Side-chain swaps in a minibinder for a LexA DNA-binding domain protein

The target is a LexA repressor DNA-binding domain-containing protein from a Deltaproteobacteria bacterium.

Target sequence: MKGSESTELKVLPPLTKRQAECLTYLFDYFSERRYYPTQREITRQMNLKTNSAATFLEPLYRKGYLKKEPGRSRNINLTTSALEKLRLMGKIKKG

Starting binder: MNFFERFRKIIKKMSLKELKELYSIISKEKKKYEKKDEKAREKVKSGEIDVDDSEYQDVYLTAVQILDRMLFDLFNEIMKKLQ

In silico complex, binder last:
Amino acid sequence: MKGSESTELKVLPPLTKRQAECLTYLFDYFSERRYYPTQREITRQMNLKTNSAATFLEPLYRKGYLKKEPGRSRNINLTTSALEKLRLMGKIKKG
Amino acid sequence: MNFFERFRKIIKKMSLKELKELYSIISKEKKKYEKKDEKAREKVKSGEIDVDDSEYQDVYLTAVQILDRMLFDLFNEIMKKLQ
């Protein structure tokens, strides 16, 4: 009977500058609206020529900054480690 | 077997010292292309270059993504050896 609250902080691989920008955008967007931006909105925000939001989302998932819900595709969710990283970067008020 | 699979197999055999040295080398190369990507991005924002003609930006970003993927694999291997 494993607990469903797996919120242990992990040392995550470093983000590129643009990946950190994307993560910050996702957080700010959700904080304001309570839902995440579309891939088209991400593409536009990141100044990409084509619909290539995966360029930034895929590394964020791979590095552990985002997670997907089982059985759902393209479900953006910031991990606890991502929130702590943003807090240390001064993007989130101390709680 | 693709490039990253081959890369991962090779770095598993490397010492921690060698891994850290390689990480530093690849990090410097990535920074080089990050600077080129940033300059291209600024030219698009200023209107100096049309976004439809900004293939240099896509090339530099692609280089950064490849090098970052290599750094990801190196990071994981380094962390394994630190345990």

All structures and binding effects here are model predictions, so experiments might show something different.

As a variant of the starting design, our first reference, F72I is predicted to be a much weaker binder. The binder's Phe72, on its third helix, rests against the target's Pro13, Arg62 and Lys63. With isoleucine there, the model cannot place the binder reliably. A flat ring probably covers the proline and the long stems of those basic residues better than a short, branched side chain can.

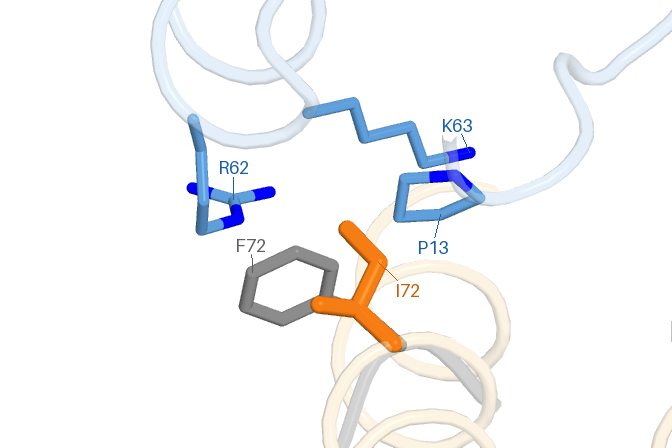
F72I overlaid on the reference pose near Pro13, Arg62 and Lys63, with the old side chain gray, the new one orange and target residues blue. In every panel, a dashed line is a polar contact in that particular model; the description keeps to bonds found in a majority of the models.

Next is Y23Q, and the predicted call is sharply reduced binding. Tyr23, on the binder's second helix, only grazes the target's Pro14, yet the candidate has no dependable docked position. So slight a contact does not explain the loss, though the ring may help support the binder's own fold.

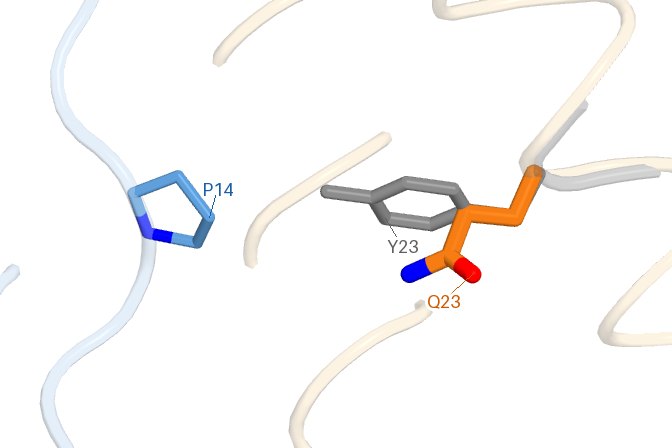
Y23Q overlaid on the reference pose near the target's Pro14.

Modelling F72Q suggests far poorer binding. Glutamine offers a polar amide where the ring met the target's Pro13, Arg62 and Lys63, and the placement again becomes uncertain. With both greasy and polar replacements falling short, the ring's size and shape seem to matter.

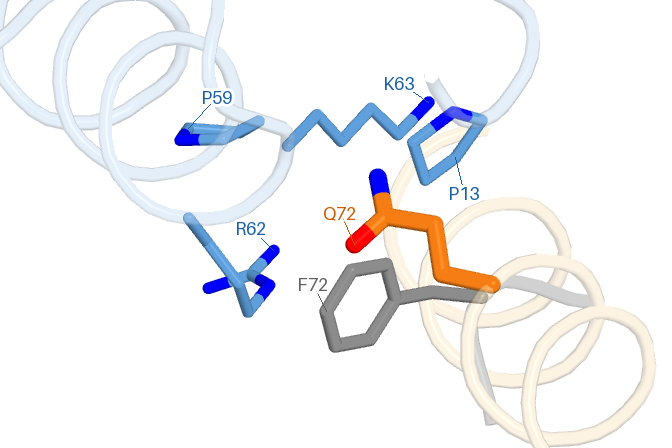
F72Q overlaid on the reference pose beside the target's Pro13, Pro59, Arg62 and Lys63.

Introducing Y23I+Q57E is expected to lower binding steeply. The binder's Tyr23 lightly touches the target's Pro14, and its Gln57, on the third helix, brushes the target's Arg18 and Asn47. No convincing complex emerges. Losing the tyrosine again could be enough, but the two swaps cannot be separated.

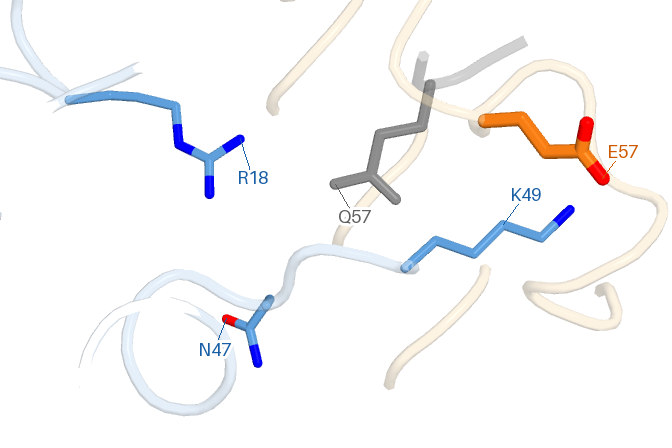
Q57E overlaid on the reference pose near the target's Arg18, Asn47 and Lys49.

Compared with the reference, T62N is predicted to be a stronger binder. Neither residue at this third-helix position keeps a lasting contact with the target, so the benefit looks indirect. The binder's Arg41 gains a hydrogen bond to the backbone of the target's Gln45, and both it and the binder's Val51 settle against the target's Asn47. This candidate becomes the reference.

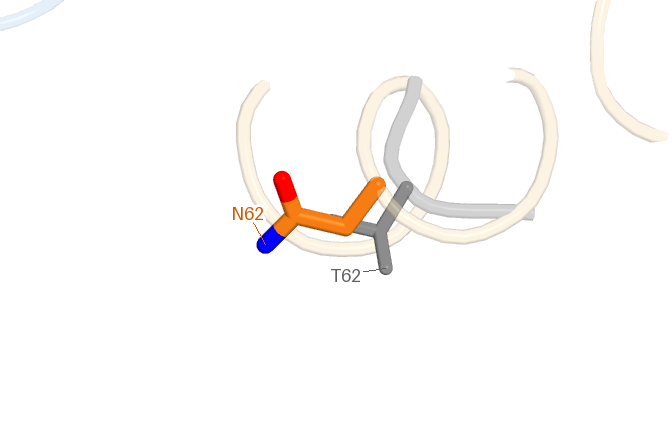
T62N, with no target residue close enough to be drawn.

For E38W+Q57K, the prediction is greatly reduced binding. In the reference, the binder's Glu38 skims the target's Lys17, and its Gln57 now hydrogen-bonds to the backbone of the target's Asn47. The candidate cannot be docked with any certainty. Removing an acid and adding a lysine may both be unwelcome beside this basic surface, as may the tryptophan's bulk.

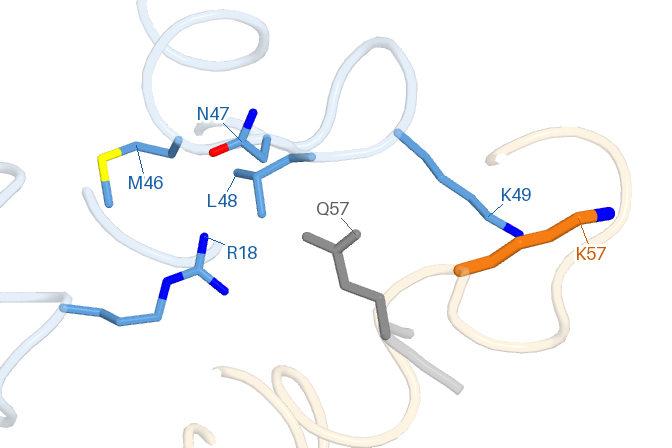
Q57K overlaid on the reference pose near the target's Arg18, Asn47 and Lys49.

Modelling S54A suggests poorer binding. Ser54, in the binder's loop between the second and third helices, just reaches the target's Lys49, and alanine loses that touch. The binder's Gln65 gains a hydrogen bond to the target's Gln19, evidently without compensating. The serine hydroxyl may help shape the loop.

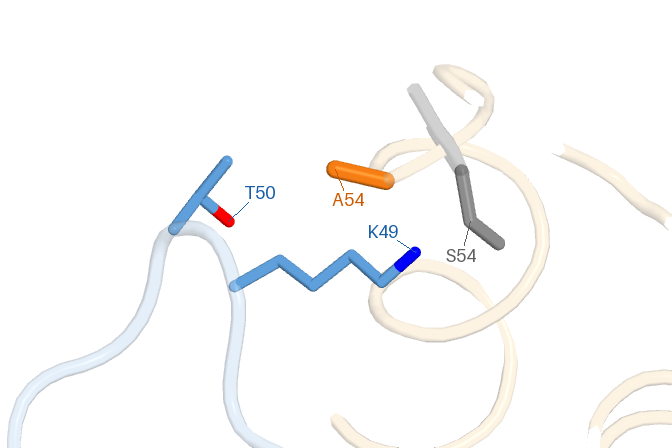
S54A near the target's Lys49 and Thr50.

Introducing R41W is predicted to lower binding substantially. Arg41, on the binder's second helix, forms a salt bridge with the target's Glu21 and hydrogen bonds with Asn47 and the Gln45 backbone, while lying against the like-charged Arg18. Tryptophan keeps only its packing against the target's Asn47, and the binder's Val51 loses its contacts too. Bulk apparently cannot replace arginine's charge and hydrogen bonding.

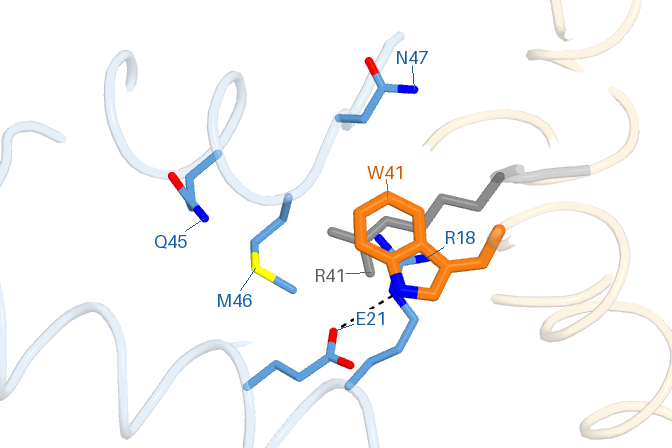
R41W among the target's Arg18, Glu21, Gln45, Met46 and Asn47.

As a variant of the reference, D58R+R69W is predicted to bind about equally well. On the binder's third helix, Asp58 gives up its salt bridge to the target's Lys49, while Trp69 still leans on the target's Arg62, without the old like-charge pairing. A loss and a gain may be cancelling, though neither is isolated. The reference stays.

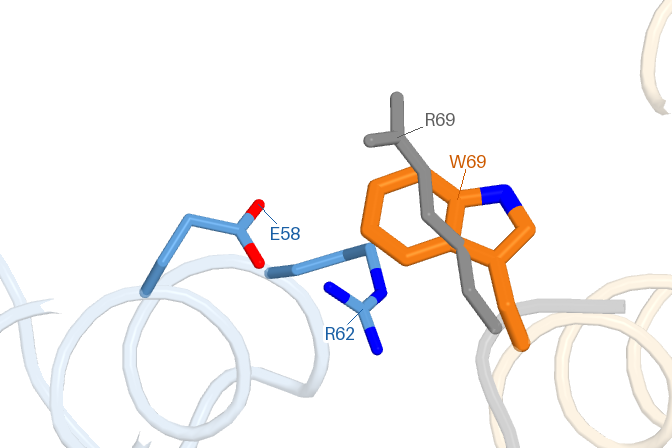
R69W beside the target's Glu58 and Arg62.

With E34G+R69D, the predicted call is much weaker binding. The binder's Asp69 makes a salt bridge to the target's Arg62, replacing the packing that Arg69 provided, while Gly34 loses a faint contact with the target's Thr16. Glycine may loosen the second helix, or aspartate may cover too little surface. Either way, a new charge pair does not guarantee a gain.

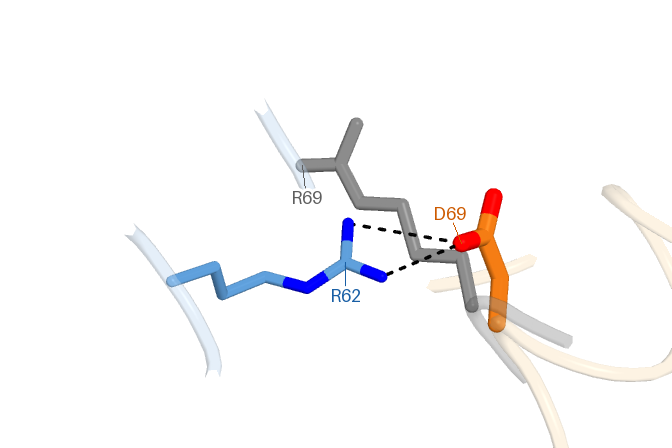
R69D beside the target's Arg62.

Modelling D37Q+R41Q suggests far poorer binding. These swaps neutralize neighbors on the binder's second helix: Asp37, paired with the target's Arg18, and Arg41, paired with the target's Glu21. Glutamine can form hydrogen bonds but not salt bridges, which plausibly explains why the model finds no trustworthy arrangement.

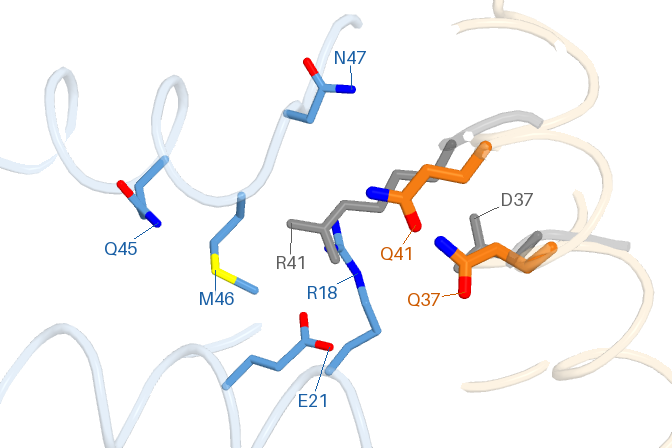
D37Q+R41Q overlaid on the reference pose near the target's Arg18, Glu21, Gln45 and Asn47.

Introducing Q65E is expected to leave binding roughly intact. Gln65, on the binder's third helix, sits against the target's Thr55 and hydrogen-bonds to its backbone. Glutamate loses that bond and only brushes the target's Thr55 and Pro59. The bond therefore seems dispensable, but the swap is not kept.

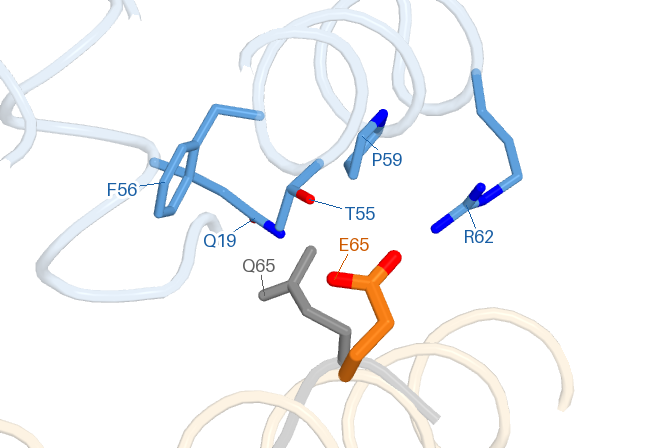
Q65E near the target's Thr55, Phe56, Pro59 and Arg62.

Relative to the reference, V44N is predicted to be a weaker binder. Val44, on the binder's second helix, lightly touches the target's Asn47, whereas asparagine drifts toward the target's Lys49. Nearby, the binder's Arg41 loses its salt bridge and hydrogen bonds, suggesting that the valine helps hold that network in place.

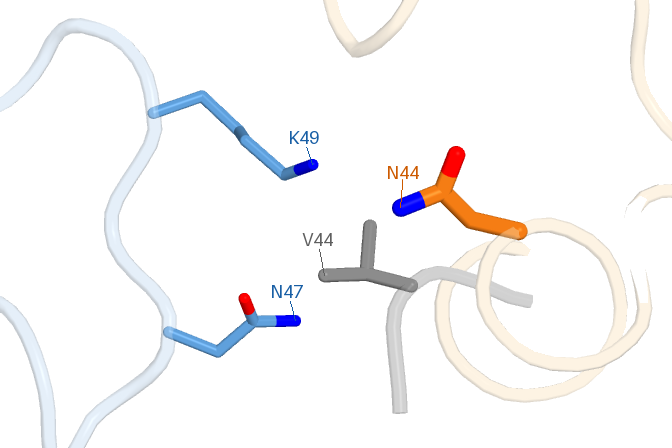
V44N near the target's Asn47 and Lys49.

The prediction for V44T+R69L is reduced binding. The binder's Thr44 has no persistent target contact, and its Leu69 scarcely reaches the target's Arg62. Once more, a polar residue at binder position 44 coincides with Arg41 losing its hydrogen bonds, although the leucine may share responsibility.

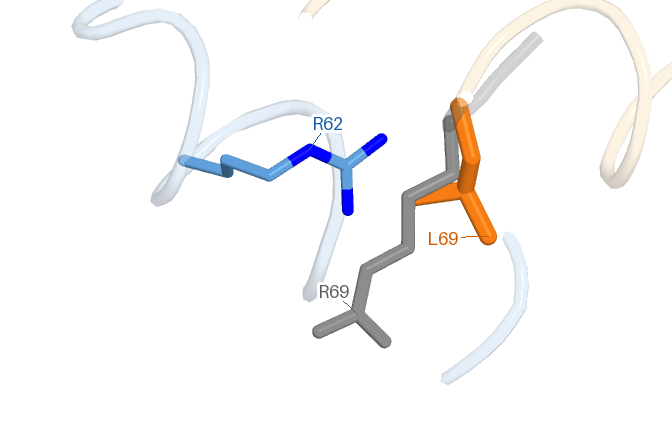
R69L beside the target's Arg62.

Modelling L61D suggests poorer binding. Leu61, on the binder's third helix, nestles against the target's Thr55 and Phe56. Aspartate abandons that packing for a salt bridge with the target's Arg18, while the binder's Asp37 and Arg41 lose their own salt bridges. The new charge seems to compete with an existing pairing at the cost of a hydrophobic contact.

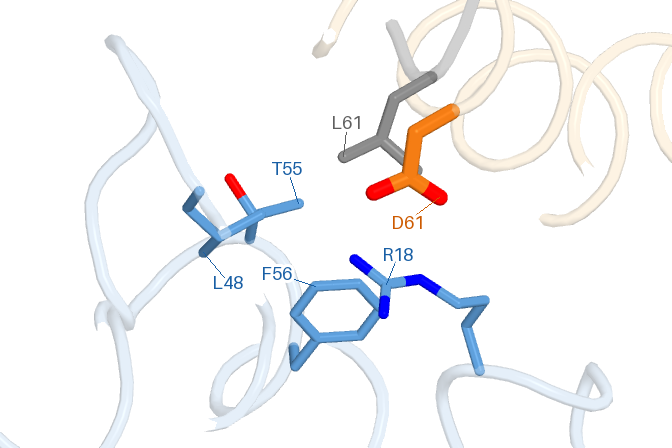
L61D among the target's Arg18, Leu48, Thr55 and Phe56.

Introducing K30M+D52E is predicted to raise binding. On the binder's second helix, Met30 fits against the target's Thr16, which lysine hardly reached. In the binder's loop, the longer Glu52 turns a glancing contact with the target's Lys49 into a salt bridge. Either could account for the gain, and both enter the new reference.

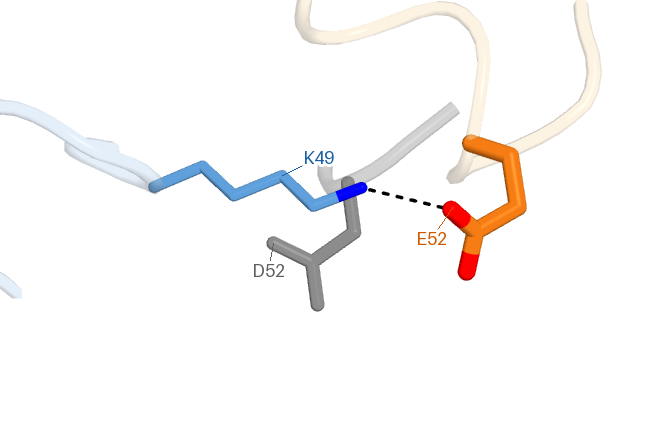
D52E near the target's Lys49, with the old binder overlaid on the new pose.

As a variant of that reference, M79Q is predicted to be a stronger binder. Met79, near the end of the binder's third helix, has no consistent target contact at this stage, whereas glutamine rests against the target's Val11. The binder's loop also shifts: Val51 meets the target's Leu48 and Lys49, and Glu52 trades its salt bridge for a hydrogen bond to the target's Thr50 backbone. The gain may thus be partly indirect. This swap is kept.

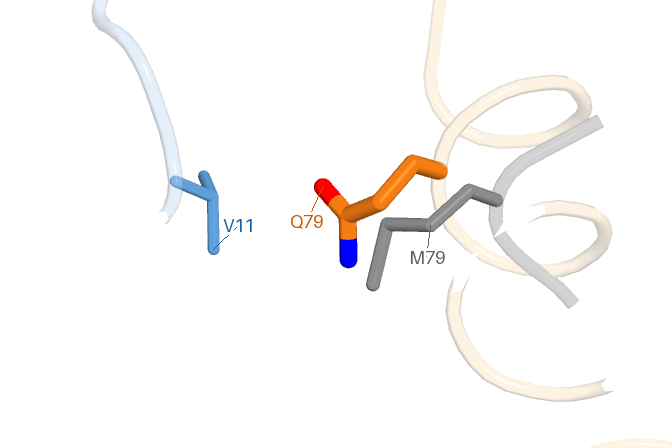
M79Q beside the target's Val11.

The best design overall carries K30M+D52E+T62N+M79Q. It has a confidently modelled interface and is predicted to bind far better than the starting design.

Final binder: MNFFERFRKIIKKMSLKELKELYSIISKEMKKYEKKDEKAREKVKSGEIDVEDSEYQDVYLNAVQILDRMLFDLFNEIQKKLQ

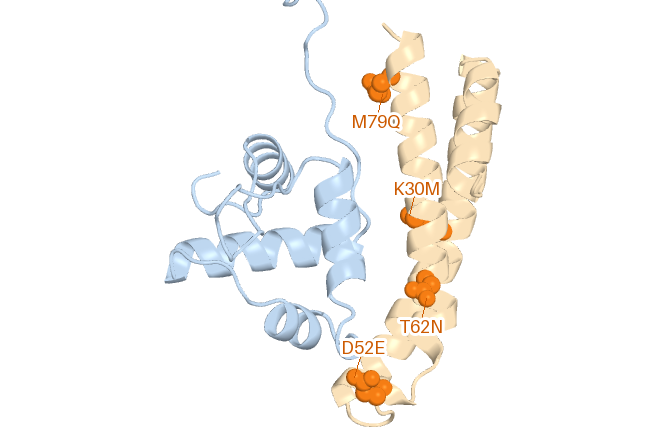
The final complex, with the target pale blue, the binder pale orange and side chains that differ from the start as orange spheres.

For this target, the predictions favor an aromatic ring at binder position 72 against the target's Pro13, Arg62 and Lys63, and a hydrophobic Leu61 against the target's Thr55 and Phe56. They also favor the binder's Asp37 and Arg41 facing the target's Arg18 and Glu21, with a nonpolar Val44 alongside. The binder's Phe75 covers the target's Val11 to Pro14, and its Asp68 pairs with the target's Lys63, though neither was varied.

Around this core, the favored binder has Met30 at the target's Thr16, Gln79 at the target's Val11, Asn62 acting indirectly, and a loop with Glu52 and Ser54 near the target's Lys49. Binder position 65 tolerates glutamate, and position 69 may accept another large side chain. The predictions argue against replacing the binder's Tyr23 or Phe72, disturbing its Arg41 network, or giving up close packing just to add a salt bridge.